# Single and Paired Substitutions in a Minibinder Against a Gamma-Glutamylcyclotransferase AIG2-Like Domain-Containing Protein

The target was a gamma-glutamylcyclotransferase AIG2-like domain-containing protein.

Target sequence: MKTKIYGAYGSNINLEQMAYRCPHAEVYKVGYINGYRLTFRSGGFANIEKSEGDRVPVLLWVITEQCEKTLDHYEGYPSFYIKQNISVEIDNGEDTIEAMFYVMDDKYCQKMQTPTEYYYGGIERGYKSNSMPVEELKTAFERCMAEVN

Starting binder sequence, the first template: DKEEIKETIRFFLREQGLDSPELDENYDKEEVLEFFSQFKDYPEEVLDVVKDKPEIYELAKEAIEQ

Here is the predicted structure of the unmutated complex.
């Protein structure tokens, strides 16, 4: 059975939601993508964008080909989110693994938009459920609020 | 810009499972209201995307009129 590593930084960190969408997906590890920052763009939806000196915690999933087809539908691939392979630092920086990420198409990234309380709260709960440090999430929200005004 | 707004709304509907002709009443009404409250400057675009979904249309209309 073919599988690949998928990196989540937004709503798919939520274990319950992901279990509904992709019942055969399995959590692999928490990791970091260095040189990226978390942002909130069109509709308040999450994105990752290059930013030297920053990093984003991510949840790595082992997914099947069928799961990837399902995720492509939910992410609006290729019209809303596109795919990129990004190296993920794992095991406290002792190893790296390449993972597929959904990254928002640049045309939807013209302005920051405040996420809804429900959407942001879902991500925050996902961080807590996976013991991911919340500092980068809070910083991304604060940067978003500062830029919106 | 107008088409960007519509595509963002279509993505929201897909994320919430609200993009089919048969609407499941197990969606979060507060999330729908909060989401659409951010598009008050685009009433025509909002209502056009959801015009075939009467329950969502009324929630979207409520959200943009506040």
């Amino acid at each position: 059975m073919k599988t690949k590593i998928y990196g989540a930084y937004g709503s798919n960190i939520n274990l319950e939601q992901m279990a509904y969408r992709c019942p055969h997906a399995e959590v692999y590890k928490v990791g970091y993508i260095n040189g990226y920052r978390l942002t909130f763009r069109s509709g308040g939806f999450a994105n990752i964008e290059k930013s030297e000196g920053d990093r984003v915690p991510v949840l790595l999933w082992v997914i099947t080909e069928q799961c990837e087809k399902t995720l492509d539908h939910y992410e609006g691939y290729p019209s809303f989110y596109i795919k990129q392979n990004i190296s993920v630092e794992i095991d406290n920086g002792e190893d790296t693994i390449e993972a597929m990420f959904y990254v928002m198409d640049d045309k939807y990234c013209q302005k920051m938009q405040t996420p809804t309380e429900y959407y942001y709260g879902g991500i925050e709960r996902g961080y807590k459920s996976n013991s991911m440090p919340v500092e980068e999430l809070k910083t991304a929200f604060e940067r978003c609020m500062a830029e919106v005004n | 810009d107008k088409e960007e707004i519509k595509e963002t709304i279509r993505f929201f509907l897909r994320e919430q499972g609200l993009d089919s002709p048969e609407l499941d009443e197990n969606y979060d009404k507060e999330e729908v209201l909060e989401f659409f409250s951010q598009f008050k400057d685009y009433p025509e675009e909002v209502l056009d995307v959801v015009k075939d979904k009467p329950e969502i249309y009324e929630l979207a209309k409520e959200a943009i009129e506040q």

All structures and binding effects reported here were computed from models, and none has been tested by experiment.

## Trial 1: F11L

The substitution F11L scored far below the template, which was kept. Phe11 sits on the binder's first helix, where it touched Phe45, Glu75, Phe80 and Tyr81 of the target. With Leu11, the model no longer placed the binder reliably, so no new contacts can be read. Leucine is smaller and lacks the aromatic ring, which may have left this largely aromatic site less well filled.

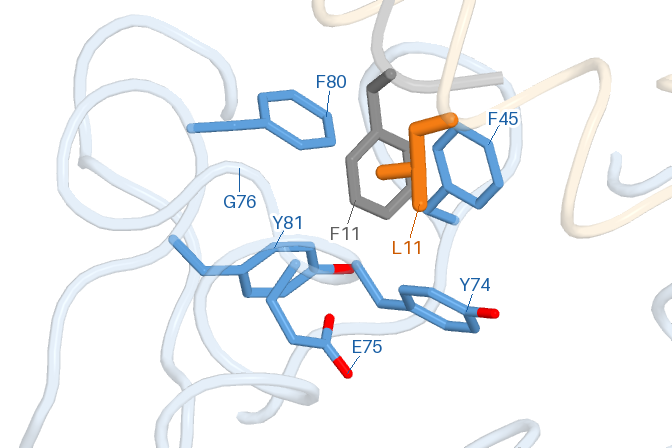
Close-up of F11L, with the old side chain in gray, the new one in orange and target residues, including Phe45, Glu75, Phe80 and Tyr81, in blue. The close-ups each come from a single predicted structure, whose polar contacts are dashed; the discussion ignores those that don't recur across predictions.

## Trial 2: T8S

T8S was predicted to weaken binding by a large margin, and the template stayed as it was. Thr8, one helical turn before Phe11, hydrogen-bonded to the target's Ser42 and also touched Phe80. The serine version gave no dependable placement. Serine keeps the hydroxyl but loses a methyl group, so the hydroxyl alone was probably not enough here.

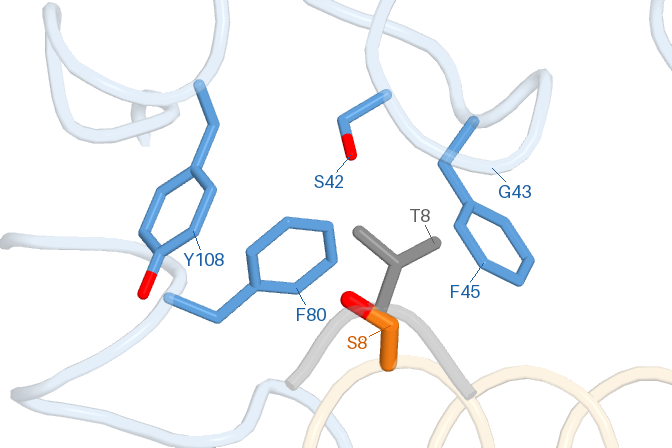
Close-up of T8S, with target residues Ser42, Phe45 and Phe80 among those drawn.

## Trial 3: F11I

Replacing Phe11 with isoleucine ranked far worse than the template, which was retained. The side chain at stake was the one that met the target's Phe45, Glu75, Phe80 and Tyr81. Again the model offered no trustworthy pose to compare. Like leucine, isoleucine is nonpolar but smaller than phenylalanine and not aromatic, so lost size or ring character is a plausible cause.

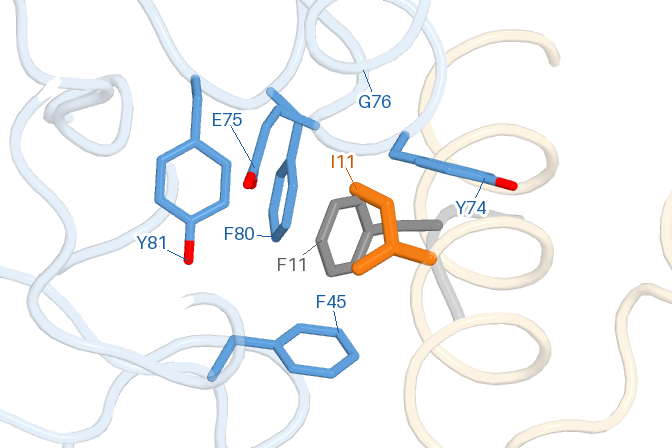
Close-up of F11I, with target residues Phe45, Glu75, Phe80 and Tyr81 among those drawn.

## Trial 4: R14H/F35Y

Together, R14H and F35Y brought a large predicted loss, and neither was carried forward. Arg14, near the end of the first helix, hydrogen-bonded to the backbone of the target's His73. Phe35, on the second helix, lay against Gly43 and Phe45. The new binder was not placed with confidence. Tyrosine adds a polar hydroxyl beside nonpolar Phe45, which may have been unfavorable, but the pair cannot be separated.

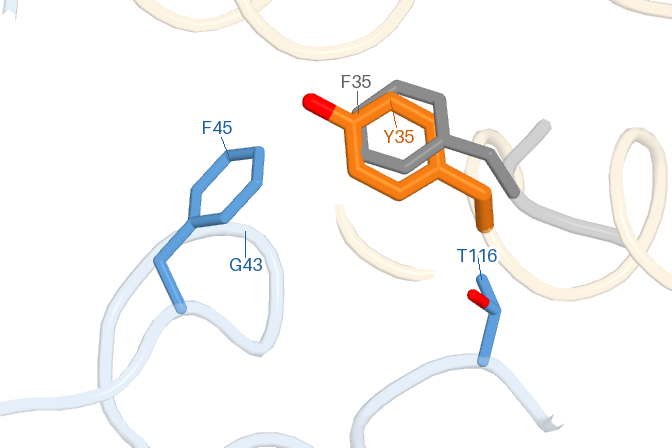
Close-up of F35Y, with target residues Gly43, Phe45 and Thr116.

## Trial 5: G17N

The substitution G17N scored far above the template and replaced it. Gly17, in the loop after the first helix, had made no lasting contact with the target. Asn17 formed a hydrogen bond with the target's Tyr74. Nearby, the binder's Phe11 also came to touch Tyr74, and Arg14 gained a hydrogen bond to that residue's backbone. The likely reason is that asparagine supplies a polar side chain where glycine has none.

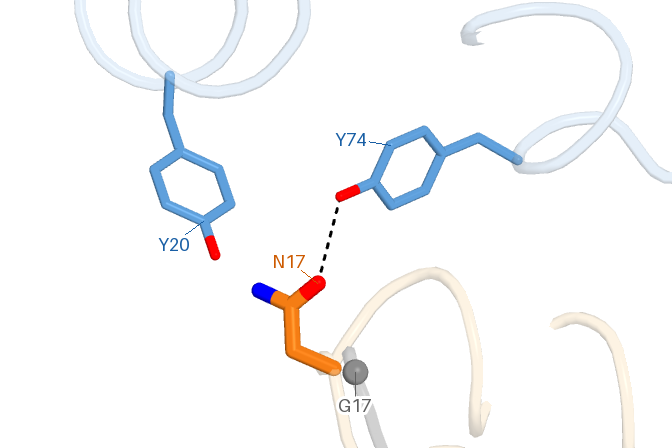
Close-up of G17N, with target residues Tyr20 and Tyr74.

## Trial 6: E4M/E31W

With E4M and E31W combined, the design ranked far worse, so the template of Trial 5 remained. Met4, at the start of the first helix, still touched the target's Lys107 and Tyr108, as Glu4 had. On the second helix, Trp31 kept Glu31's hydrogen bond to Thr116 and its contact with Tyr118, and added Tyr119. The contacts at the two edited positions therefore do not explain the loss. Elsewhere, Phe11 and Arg14 lost their contacts with Tyr74, which may have contributed.

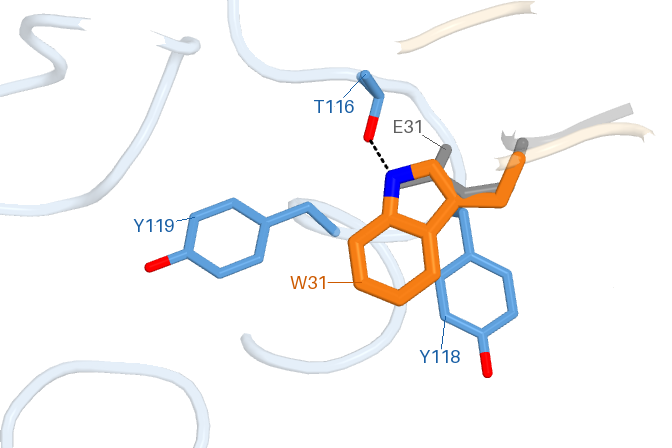
Close-up of E31W, with target residues Thr116, Tyr118 and Tyr119.

## Trial 7: E31V/F35R

E31V and F35R, made together, were predicted to weaken binding, and the template was unchanged. Val31 still touched the target's Tyr118 but gave up Glu31's hydrogen bond to Thr116, which a nonpolar side chain cannot make. Arg35 hydrogen-bonded to the backbone of Gly43 and touched Phe45 and Thr116. Asn17 also reached Tyr20. These gains did not compensate, and the share owed to each substitution is unknown.

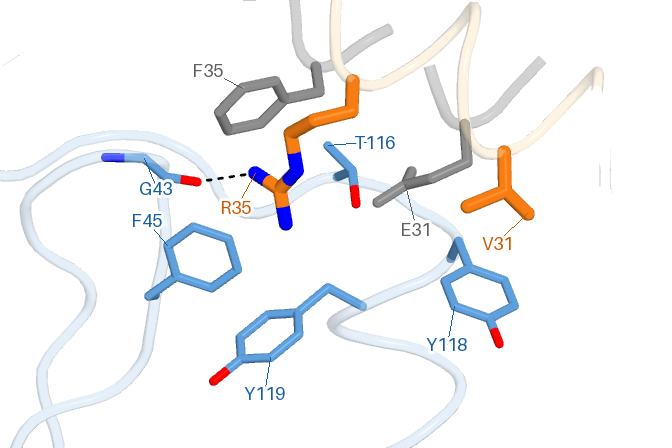
Close-up of E31V and F35R, with target residues Gly43, Phe45, Thr116 and Tyr118 among those drawn.

## Trial 8: F11I/D19N

The pair F11I and D19N fell far below the template, which was kept. Phe11 now touched the target's Tyr74 as well as Phe45, Glu75, Phe80 and Tyr81, while Asp19, in the loop after the first helix, made only slight contact with His73. No reliable pose emerged for the pair. The loss of the larger aromatic side chain may again have mattered, as in Trial 3, though D19N was not tested alone.

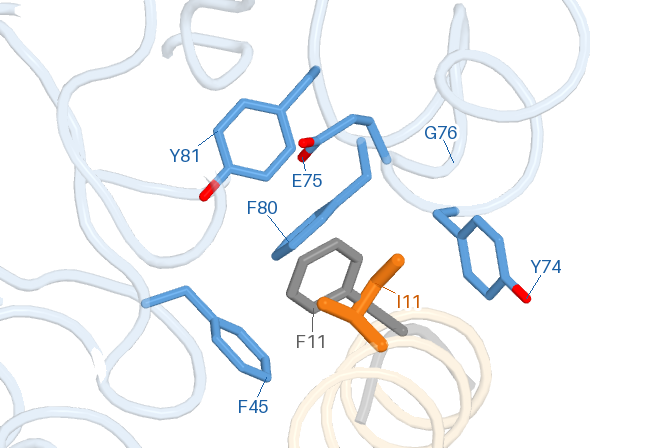
Close-up of F11I, with target residues Phe45, Tyr74, Glu75, Phe80 and Tyr81 among those drawn.

## Trial 9: T8M

T8M carried a large predicted loss, leaving the template in place. Thr8 had hydrogen-bonded to the target's Ser42 and touched Phe45. Met8 still lay against Ser42 and now reached Phe80, but the hydrogen bond was gone. Asn17 gained contact with Tyr20, while Glu4 lost Lys107. Methionine is longer and cannot replace the hydroxyl, so it probably suited this partly polar spot poorly.

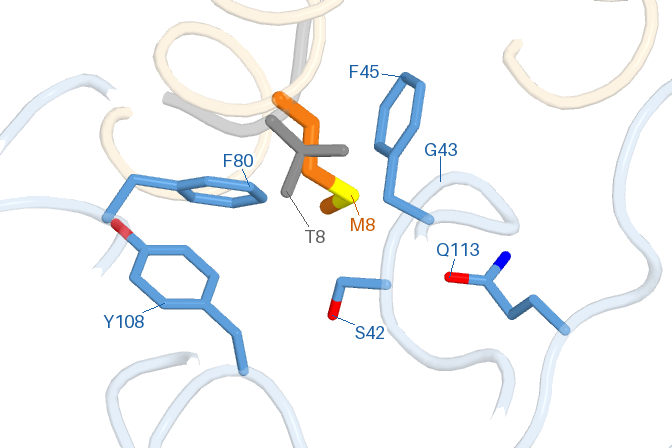
Close-up of T8M, with target residues Ser42, Phe45 and Phe80 among those drawn.

## Trial 10: R14Q

The substitution R14Q ranked worse than the template and was not adopted. Arg14 had hydrogen-bonded to the backbone of both His73 and Tyr74 on the target; Gln14 kept only the bond to His73. Other contacts went too: Thr8 with Phe45, Phe11 with Tyr74, and Glu15's hydrogen bond to Ser11. Glutamine is shorter than arginine and uncharged, which may explain its smaller set of contacts.

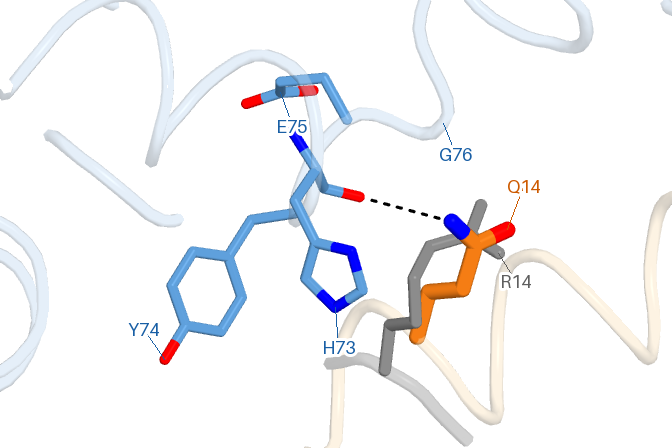
Close-up of R14Q, with target residues His73 and Tyr74 among those drawn.

## Trial 11: F11L/E15Q

F11L and E15Q together were predicted to strengthen binding, and the pair became the new template. Leu11 kept the target's Phe45, Glu75 and Phe80 but left Tyr74 and Tyr81. Glu15, at the end of the first helix, had paired its charge with Arg21 and hydrogen-bonded to Ser11. Gln15 instead hydrogen-bonded to Arg21 and to the backbone of Tyr74, and touched Phe45. Arg14 lost its backbone hydrogen bonds. Glutamine's uncharged but polar side chain may suit this mixed surface, although the gain belongs to the pair.

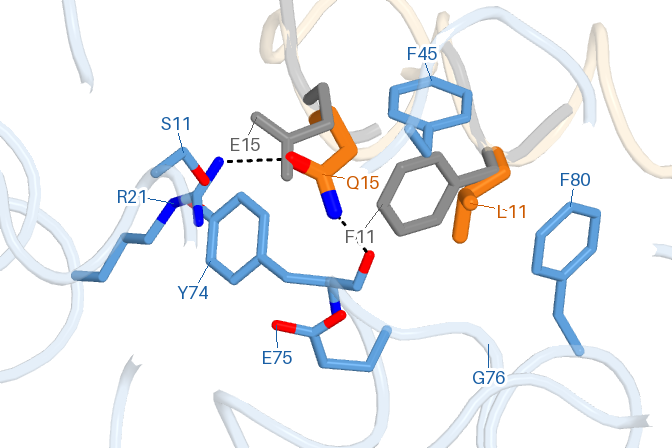
Close-up of F11L and E15Q, with target residues Arg21, Phe45, Tyr74, Glu75 and Phe80 among those drawn.

## Trial 12: E4I/Q38K

Combining E4I with Q38K gave a further predicted gain, and both were carried forward. Ile4 kept contact with the target's Tyr108 but not Lys107. On the second helix, Gln38 had bonded to Gln113 and to the backbone of Thr114; Lys38 hydrogen-bonded to Thr114 and touched Thr116. Nonpolar isoleucine is a reasonable neighbor for the tyrosine ring, but the trial does not show which substitution helped.

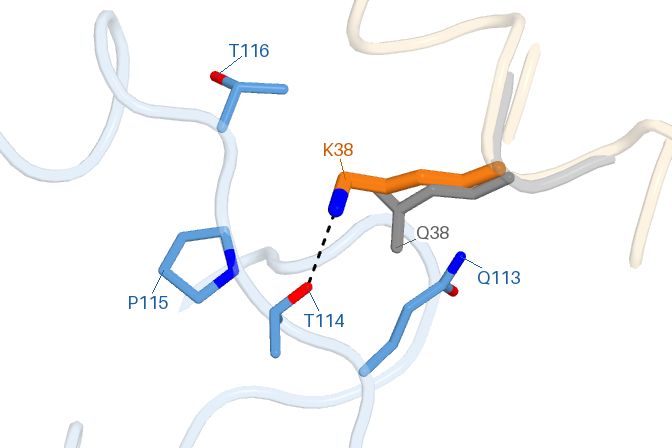
Close-up of Q38K, with target residues Gln113, Thr114, Pro115 and Thr116.

## Trial 13: Q15F/F35H

Q15F and F35H together scored below the template, which was retained. Phe15 touched the target's Phe45 and Tyr74, and its backbone still bonded to Arg21, but the side-chain hydrogen bonds of Gln15 disappeared, as they must with phenylalanine. His35 met Gly43, Phe45 and Thr116 only lightly. Leu11 gained Tyr81, while Thr8 lost its hydrogen bond to Ser42. The lost polar contacts may have contributed, but neither substitution can be blamed alone.

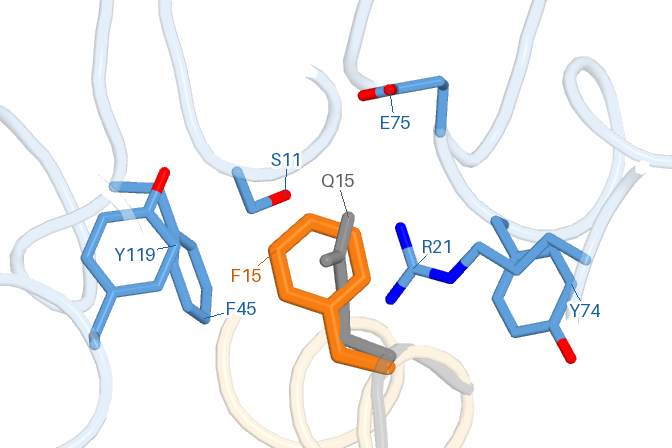
Close-up of Q15F, with target residues Arg21, Phe45 and Tyr74 among those drawn.

## Trial 14: F39Y

F39Y ranked level with the template and was not carried forward. Phe39, in the loop after the second helix, had only light contact with the target's Gly43 and Gln113. Tyr39 hydrogen-bonded to Gln113 and to the backbone of Gly43, as its added hydroxyl allows. Meanwhile, Thr8 lost its hydrogen bond to Ser42 and Phe35 its contact with Phe45, so gains and losses may have offset each other.

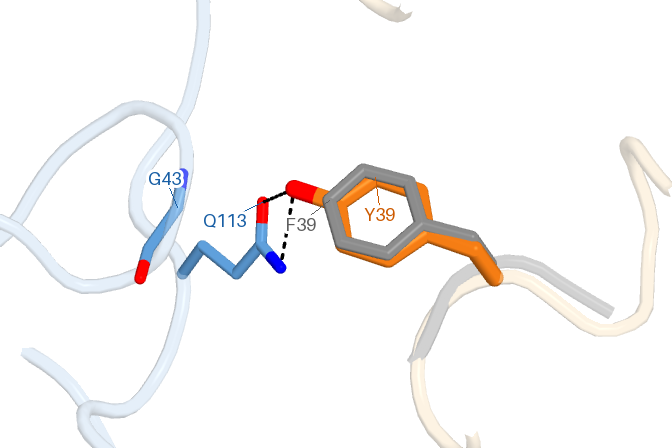
Close-up of F39Y, with target residues Gly43 and Gln113.

## Trial 15: D19S/D28F

The two loop substitutions D19S and D28F produced a large predicted loss, and the template stood. Asp19 had hydrogen-bonded to the target's His73; Ser19 bonded to Arg21 instead. Asp28, just before the second helix, had touched Tyr118, whereas Phe28 found no steady partner. Gln15 lost its hydrogen bonds to Arg21 and Thr8 its bond to Ser42, despite new contacts from Leu11, Gln15 and Tyr27 to target tyrosines. The net loss of polar contacts may be part of the reason.

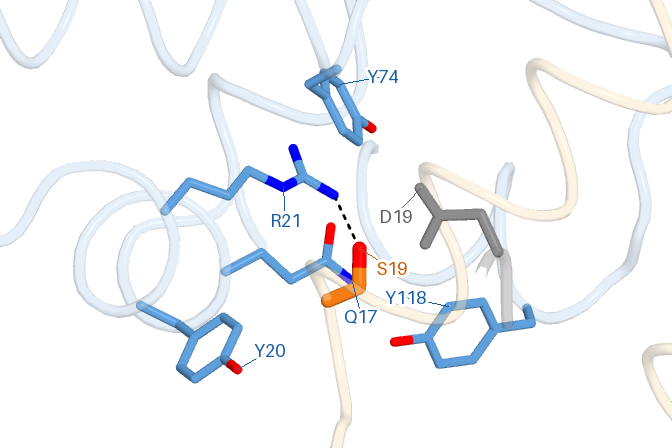
Close-up of D19S, with the old binder laid onto the new pose and target residues Arg21, Tyr74 and Tyr118 among those drawn.

## Trial 16: F12L/R14T

F12L and R14T, tested as a pair, ranked far worse than the template, which did not change. Phe12, on the first helix, touched the target's Phe45, and Arg14 lay against His73. The altered binder had no dependable placement. Both replacements are smaller than the residues they displaced, so reduced contact is a possible cause, with the two effects inseparable.

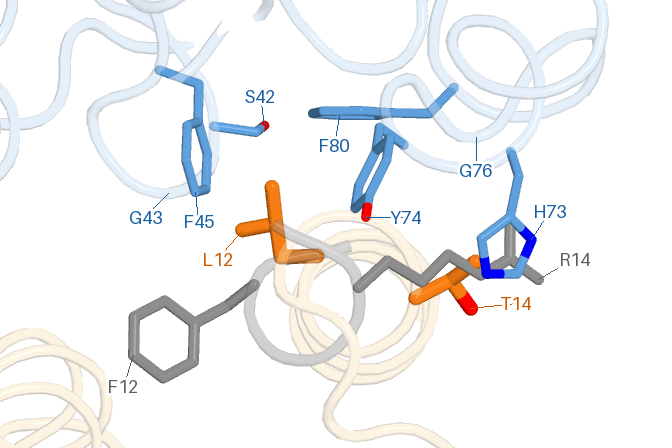
Close-up of F12L and R14T, with target residues Phe45 and His73 among those drawn.

## Trial 17: L11V

L11V made essentially no predicted difference, and the template kept Leu11. Val11 still touched the target's Phe45 and Phe80 but lost Glu75. In exchange, the binder's Glu7 hydrogen-bonded to Ser79 and touched Phe80, and Thr8 reached Phe45. Valine, though smaller, is also nonpolar, which may be why it was tolerated in this template.

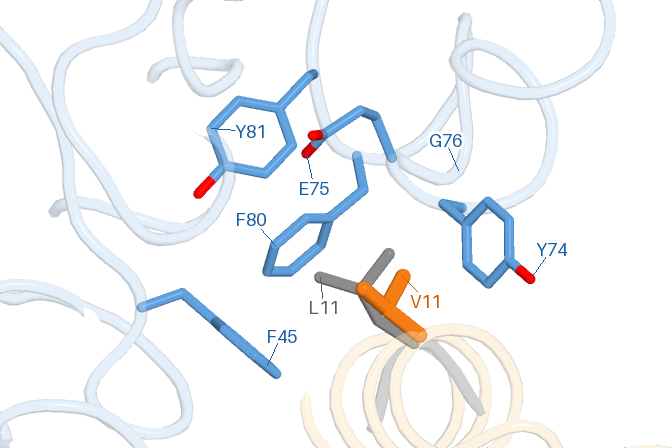
Close-up of L11V, with target residues Phe45, Glu75 and Phe80 among those drawn.

## Trial 18: L11F

Returning position 11 to phenylalanine, L11F, was predicted to weaken binding, and Leu11 was kept. Phe11 held the target's Phe45, Glu75 and Phe80 and regained Tyr81, yet Gln15 lost its contact with Phe45. The bulkier ring may fit less well beside Gln15, since extra contact at position 11 brought no benefit.

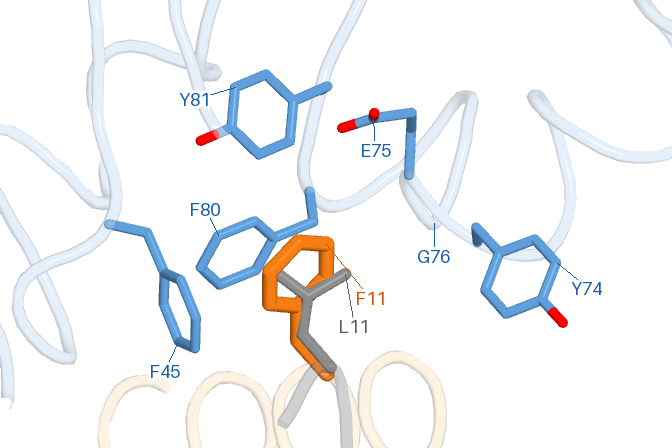
Close-up of L11F, with target residues Phe45, Glu75, Phe80 and Tyr81 among those drawn.

## The best design

The template from Trial 12 remained the best. It carries E4I/F11L/E15Q/G17N/Q38K and ranked far better than the starting design.

Final binder sequence: DKEIIKETIRLFLRQQNLDSPELDENYDKEEVLEFFSKFKDYPEEVLDVVKDKPEIYELAKEAIEQ

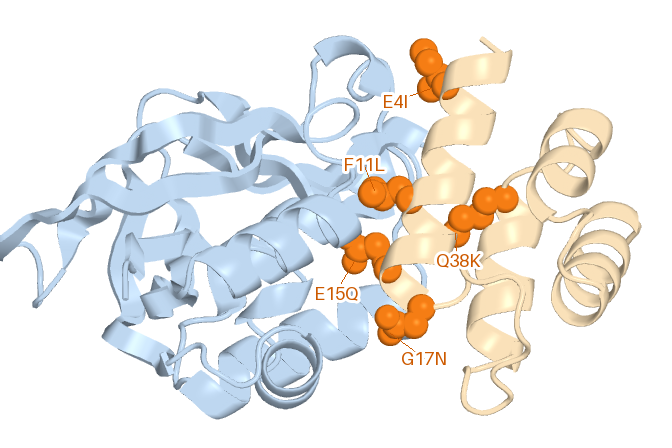
The whole final complex, with the target in pale blue, the binder in pale orange and the side chains that differ from the start shown as orange spheres.

## What this target wants from a binder

The predictions favor a first helix that sets nonpolar side chains against the target's Phe45 and Phe80, with polar groups around them. Position 11 needs a nonpolar residue, but the best one depends on its neighbors. Leucine fared badly in the starting design, yet was preferred to phenylalanine once Asn17, Gln15 and the later changes were present, where valine did equally well. Phe12 is best kept, though its only replacement was tested alongside another.

Threonine is favored at position 8: serine and methionine, each tried alone, both lost heavily. Its hydrogen bond to Ser42 cannot be the whole story, because F39Y lost that bond without a predicted penalty. Arg14 should stay, as glutamine alone was worse and the paired changes to histidine and threonine also failed.

Asn17, facing Tyr74, is the clearest single gain. At position 15, a polar, uncharged glutamine near Arg21 and Tyr74 is favored over phenylalanine, though both comparisons came from pairs.

On the second helix, the predictions favor Glu31 near Thr116 and Phe35 against Gly43 and Phe45. Every replacement at these positions scored lower, but always with a partner. Lys38 near Thr114 and Ile4 against Tyr108 arrived together, so their separate value is open. Asp19 and Asp28 are also safer left alone, on similarly paired evidence.

The main things to avoid are losing the polar side chain at position 17, altering Thr8, and judging a substitution by its number of contacts alone.